# Designing a minibinder for a Pseudomonas AAA domain

A loop phenylalanine stands out at this binding site, with a second phenylalanine beside it and acidic side chains close by. The target is an AAA domain-containing protein from Pseudomonas, and the binder is a 66-residue miniprotein with three helices.

Target sequence: MQMNVIRGERATGKTTKLRELAQAAGLAEEEIIHADFFEDDEIEMLVRNRLAKGAKVVCINDCYEATVTHLTRADSSFPADVIIHAVVRA

Starting binder: EEQERLLNEVLEEMAAAFGDPFAIAVRDYAFLIRNRSWRATARQQQQIVERYRRRLQRRRRRRRRQ

Modelled complex:
Amino acid sequence: MQMNVIRGERATGKTTKLRELAQAAGLAEEEIIHADFFEDDEIEMLVRNRLAKGAKVVCINDCYEATVTHLTRADSSFPADVIIHAVVRA
Amino acid sequence: EEQERLLNEVLEEMAAAFGDPFAIAVRDYAFLIRNRSWRATARQQQQIVERYRRRLQRRRRRRRRQ
Repeated sequence: MQMNVIRGERATGKTTKLRELAQAAGLAEEEIIHADFFEDDEIEMLVRNRLAKGAKVVCINDCYEATVTHLTRADSSFPADVIIHAVVRA
Repeated sequence: EEQERLLNEVLEEMAAAFGDPFAIAVRDYAFLIRNRSWRATARQQQQIVERYRRRLQRRRRRRRRQ
């Protein structure tokens, strides 16, 4: 899997970029994972469920660095053609 | 049957608590609850549901203060 992490000091500009990436990948807005509501293990489960439904691109909004670390440690268990876009909270 | 009824109650409460802008999060919670309660007793399922309900209520309070 390829991890594309979006960092920055501006909260609103990062979310706009994530929505653009989701739109470019053909994802509906409701397919974005809003990490603010979930723990890291729950976020992994949600990512895997998206992949089980056929997604090749997953978008995660407002996660933490720990979330990125968690998913990166599981990289070898994801298909090689998967792309994850993740916005990290400032 | 019983699991479906409990899940629908959680979904209705979540939708009431957050309104339409959070409908996406509600669907993800439904998946997580179903996944975690698959082999649970009814009592354990109620505890899982209550845990998520409390989490949502805390998030709702934070958003209203901002």

All structures here are predictions, and every outcome is calculated from their interfaces rather than measured.

At the start, the binder's second helix lies across target F37 and F38 and the target helix bearing E42, M45 and L46. Its third helix reaches target D36, F37 and E42. Every edit is to the binder, and each variant is made from the best design so far, called the working design.

## The second helix and the aromatic loop

Binder N35 rests against target M45. What does N35I do?

Result: The edit is predicted to be tolerated, scoring about the same, and the working design keeps N35. The isoleucine still meets target M45, while binder F18 and I24 lose touch with target F37 and E30, respectively. Extra hydrophobicity here brings no evident gain.

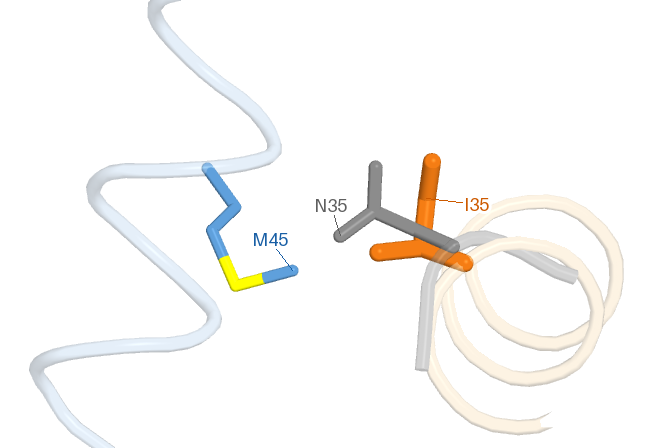
N35I beside target M45, with the old side chain gray, the new one orange and the target's residues blue. Each close-up shows one of several predicted models, with close polar atoms joined by dashes; the discussion ignores those that don't recur across predictions.

Binder I24 touches target E29, E30 and H34; binder D28 meets target F38 and L46 and pairs with R50; binder L32 sits among target F38, E42, M45 and L46. How does I24K/D28V/L32N fare?

Result: It scores below the working design and is dropped. No reliable binding pose emerges. Losing hydrophobic packing at 24 and 32 or polarity at 28 could each be responsible.

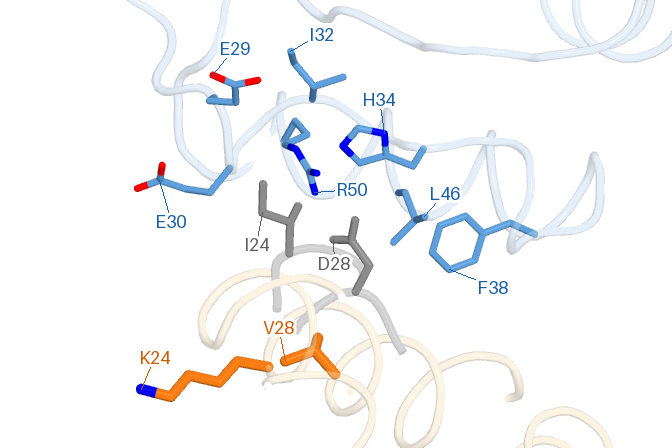
I24K and D28V laid onto the earlier design's pose, near target E29, E30, H34, F38, L46 and R50.

Binder Y29 lies against target F37 and F38 and hydrogen-bonds to the F37 backbone. What follows from Y29K?

Result: The calculation disfavors it and cannot place the binder with confidence, so Y29 stays. A flexible, charged lysine is probably a poor substitute for a ring against two phenylalanines.

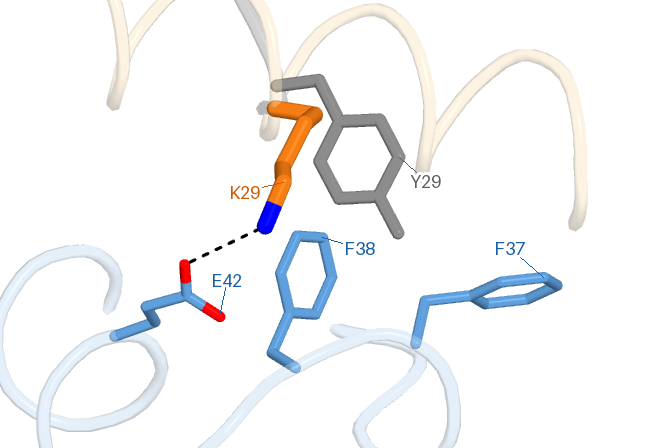
Y29K with target F37, F38 and E42.

Binder R59 forms a salt bridge with target D36, hydrogen-bonds to its backbone and touches target F37. Binder F22 and S37 have no consistent partners. What about F22Y/S37D/R59A?

Result: This variant is predicted to bind more weakly and is set aside, its pose uncertain. Removing the arginine's contacts is the likeliest cause, though no edit is tested alone.

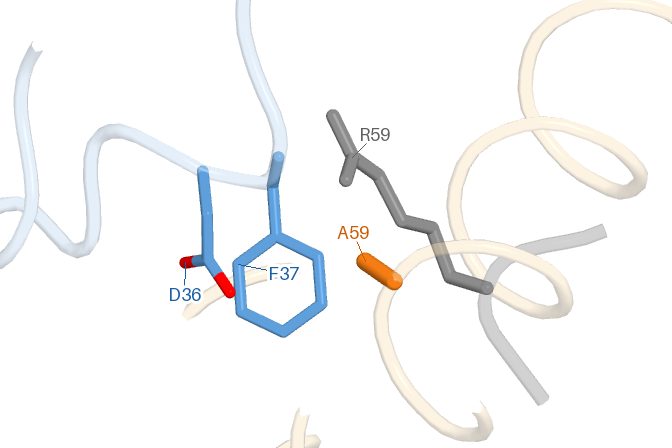
R59A with target D36 and F37.

What happens when D28I alone replaces the aspartate that meets target F38, L46 and R50?

Result: The edit is predicted to be damaging and is not kept. The model settles on no dependable complex. Although two of its neighbors are hydrophobic, this position may prefer a polar side chain, or may lack room for one branched near the backbone.

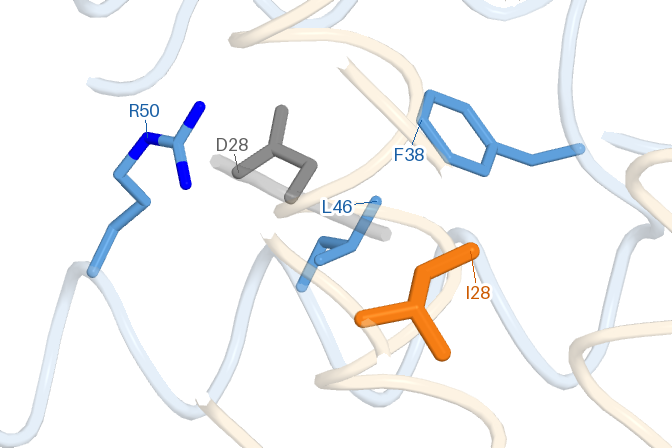
D28I laid onto the earlier design's pose, with target F38, L46 and R50.

## Along the face of the second helix

Binder A25 touches target F37, binder N35 touches target M45, and binder R36 forms salt bridges with target D41 and E42. How does A25P/N35V/R36K compare?

Result: It scores above the starting binder and becomes the working design. Binder P25 reaches both target F37 and F38, V35 keeps the contact with target M45, and K36 lies against target E42 without either salt bridge in this model. Binder I24 and R27 lose contact with target E30. Broader coverage of the phenylalanines may help, but the contacts do not clearly explain the gain.

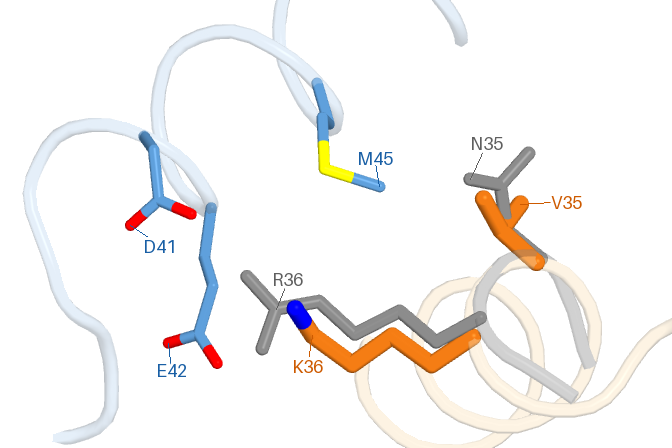
R36K and N35V with target D41, E42 and M45.

Binder P25 now covers target F37 and F38, binder D28 still meets target F38, L46 and R50, and binder R63 has no regular partner. What does P25V/D28N/R63K bring?

Result: The calculation favors it, and all three edits carry forward. Binder V25 touches only target F37, which K63 also reaches. Binder N28 stays against target F38 and L46 but gives up the salt bridge to R50, so that pairing appears dispensable. Elsewhere, binder F22 gains target F37 and binder I24 regains target E30. A neutral amide may be easier to bury than a carboxylate, though the credit cannot be divided among the edits.

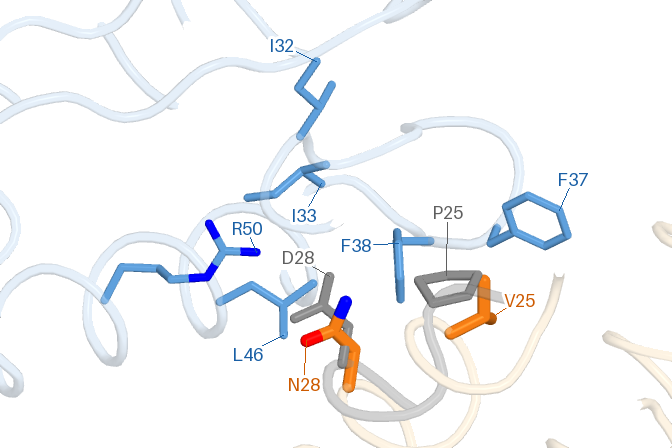
D28N and P25V with target I32, I33, F37, F38, L46 and R50.

## The target helix and its acidic border

In this working design, binder K36 does form salt bridges with target D41 and E42, while binder E1 and D20 make no lasting contact. What is the effect of E1S/D20E/K36G?

Result: The variant scores far below the working design and is discarded, with no trustworthy pose. Glycine removes a positive charge facing two acids and tends to destabilize helices, making K36G the main suspect.

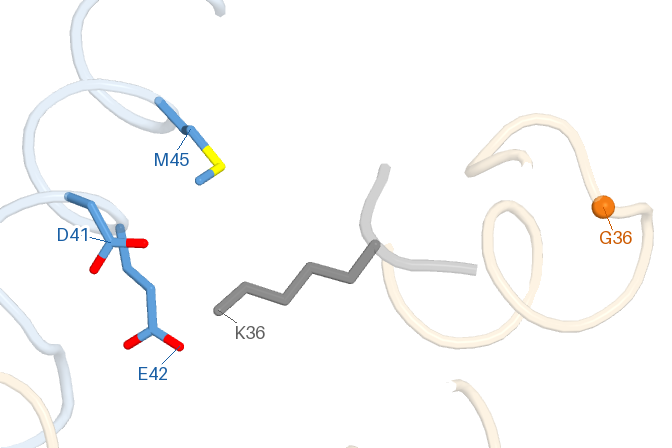
K36G laid onto the earlier design's pose, with target D41, E42 and M45.

Binder F22 touches target F37; binder F31 spans target M45, L46 and N49; binder R59 holds target D36 and F37. How does F22Y/F31N/R59K perform?

Result: Much weaker binding is predicted, and the edits are dropped. The binder's placement is unresolved. Asparagine lacks the ring's broad surface, and lysine lacks arginine's hydrogen-bonding geometry; either may matter, as may the added hydroxyl at 22.

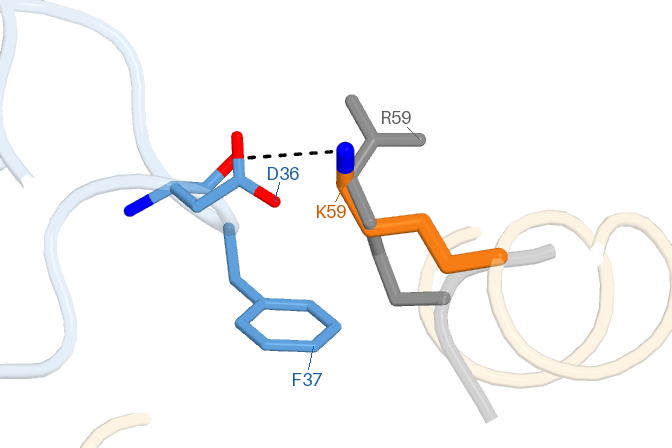
R59K with target D36 and F37.

Binder L32 nestles among target F38, E42, M45 and L46. What does L32R do there?

Result: It is predicted to be severely damaging, so leucine stays. No convincing complex forms. Although target E42 offers an opposite charge, the patch is mostly hydrophobic and probably accommodates arginine poorly.

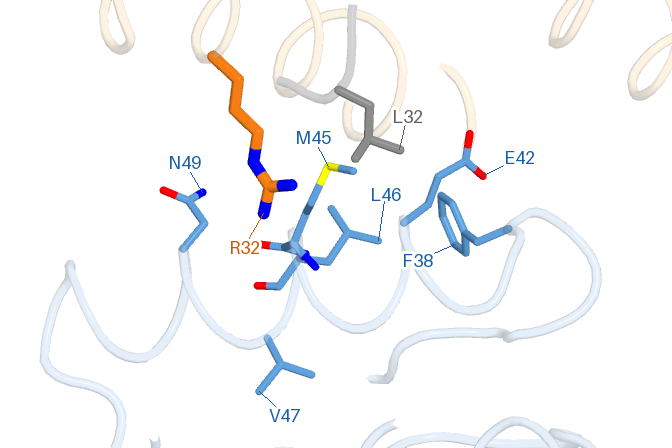
L32R laid onto the earlier design's pose, with target F38, E42, M45, L46, V47 and N49.

Binder N28 lies against target F38 and L46, binder R62 grazes target D36, and binder Q3 has no stable contact. What comes of Q3G/N28D/R62L?

Result: The calculation disfavors this variant, leaving the working design unchanged. Binder D28 recovers its salt bridge to target R50, while G3 and L62 find no steady partners. Binder V35 picks up target M45 and binder K63 pairs with target D36, but binder K36 loses its bridge to target E42. The outcome fits a preference for neutral asparagine at 28 without proving it: added salt bridges need not improve a design.

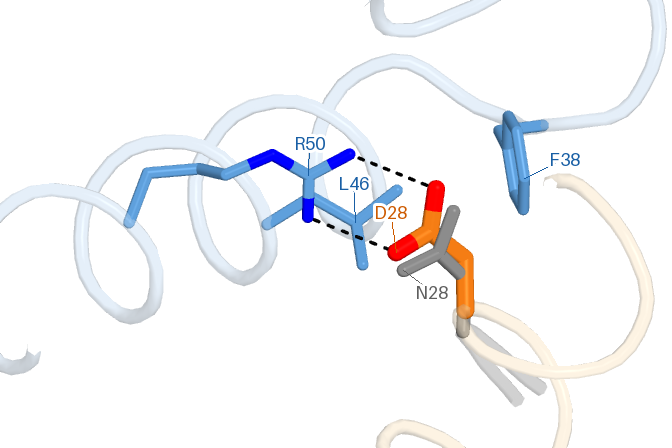
N28D with target F38, L46 and R50.

Binder F31 and L32 share target M45 and L46, and binder K36 pairs with target D41 and E42. Where does F31S/L32R/K36Y land?

Result: It scores far below the working design and is rejected. Its pose is unreliable. L32R alone produces a large drop, so little can be concluded about the other two edits.

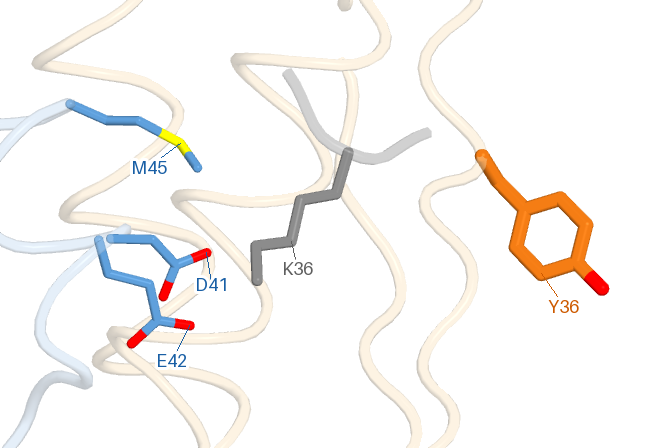
K36Y laid onto the earlier design's pose, with target D41, E42 and M45.

## The third helix and the central patch

Binder R55 hydrogen-bonds to the backbone of target F37 and forms a salt bridge with target E42. What does R55Y change?

Result: The edit is strongly disfavored by the calculation, and R55 remains. The model finds no clear docking position. Tyrosine cannot replace the charge pairing and probably fails to link the target's loop and helix as arginine does.

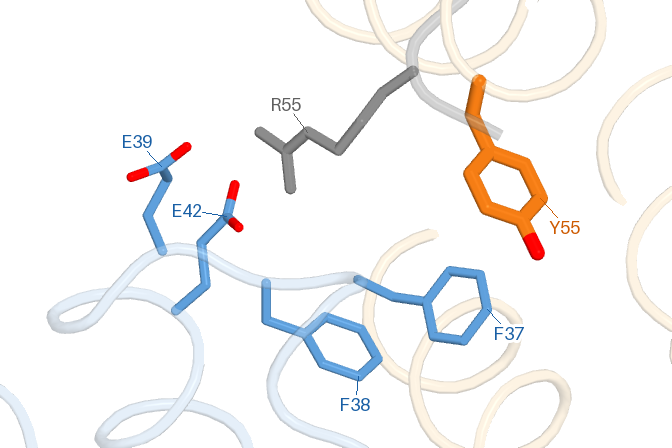
R55Y laid onto the earlier design's pose, with target F37, F38, E39 and E42.

How does L32H fare in place of the leucine that contacts target F38, E42, M45 and L46?

Result: This variant is predicted to bind far more weakly and is not retained. No well-defined pose appears. Histidine is shorter than arginine and often neutral, but its flat, polar ring seems ill suited to this patch too.

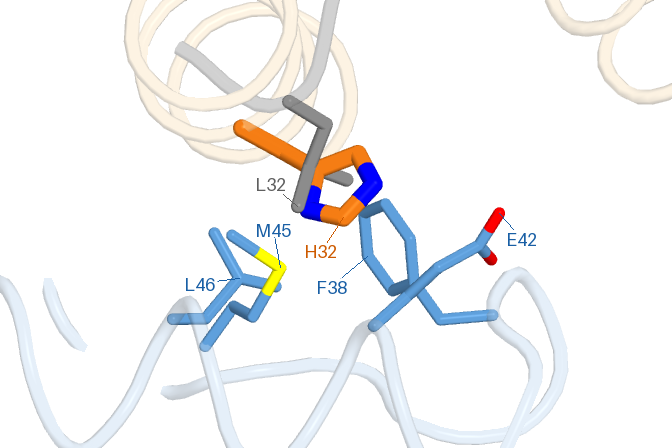
L32H with target F38, E42, M45 and L46.

Binder R62 only brushes target D36. What happens when R62E reverses its charge?

Result: The edit is predicted to be advantageous and joins the working design. Binder E62 forms a salt bridge with target R89, and the pose shifts. Binder M14 now meets target F37 and F38, and binder F18 meets target H34. Meanwhile binder F22 and V25 leave target F37, and binder N28 leaves target F38. The new charge pair plausibly favors an orientation that brings the first helix into use.

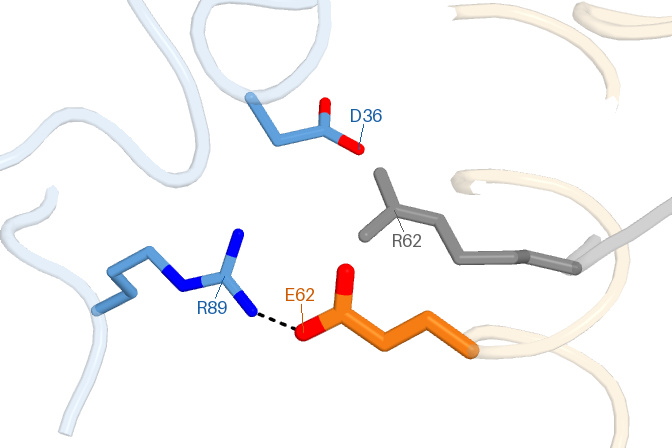
R62E with target D36 and R89.

In the shifted pose, binder L32 still contacts target F38, E42, M45 and L46. What does its isomer do in L32I?

Result: It scores below the working design, which keeps leucine. Isoleucine touches the same residues, but the pose moves again: the new contacts of binder M14 and F18 disappear, and those of binder F22, V25 and N28 return. Branching closer to the backbone probably changes how the helix sits.

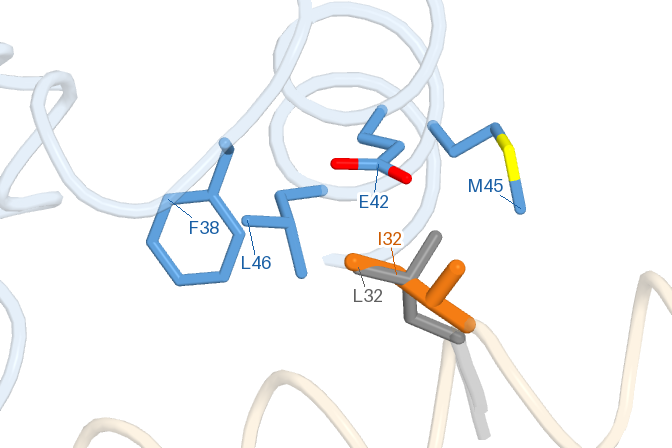
L32I with target F38, E42, M45 and L46.

## The whole interface

The best design overall carries A25V/D28N/N35V/R36K/R62E/R63K. It is predicted to bind much more tightly than the starting binder, and its interface is modelled with confidence.

Final binder: EEQERLLNEVLEEMAAAFGDPFAIVVRNYAFLIRVKSWRATARQQQQIVERYRRRLQRRRREKRRQ

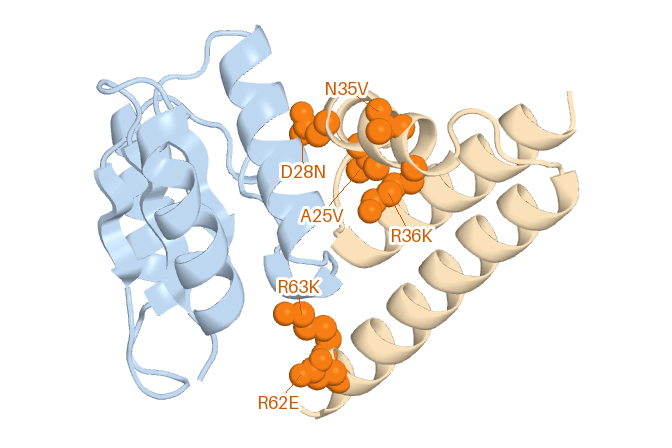
The whole final complex, with the target pale blue, the binder pale orange and side chains that differ from the start as orange spheres.

The predictions favor hydrophobic cover over target F37, F38, M45 and L46. Binder position 32 is the clearest case, with leucine preferred to arginine, histidine and even isoleucine. Tyrosine is favored over lysine at 29, while support for phenylalanine at 31 comes only from its contacts and from combined edits. Binder M14, F18, V35 and L56 extend this surface in the final model.

Around that center, the predictions favor complementary charges: arginine at binder 55 for target E39 and E42, and glutamate at 62 for target R89. Less directly, they support arginine at 59 for target D36 and a positive side chain at 36 near target D41 and E42. Binder position 28 appears best served by a neutral polar residue, its asparagine ending up hydrogen-bonded to target E31. The changes to avoid are polar or charged replacements in the hydrophobic center, branched hydrophobic side chains at 28, and removal of the positive charges at 36, 55 and 59.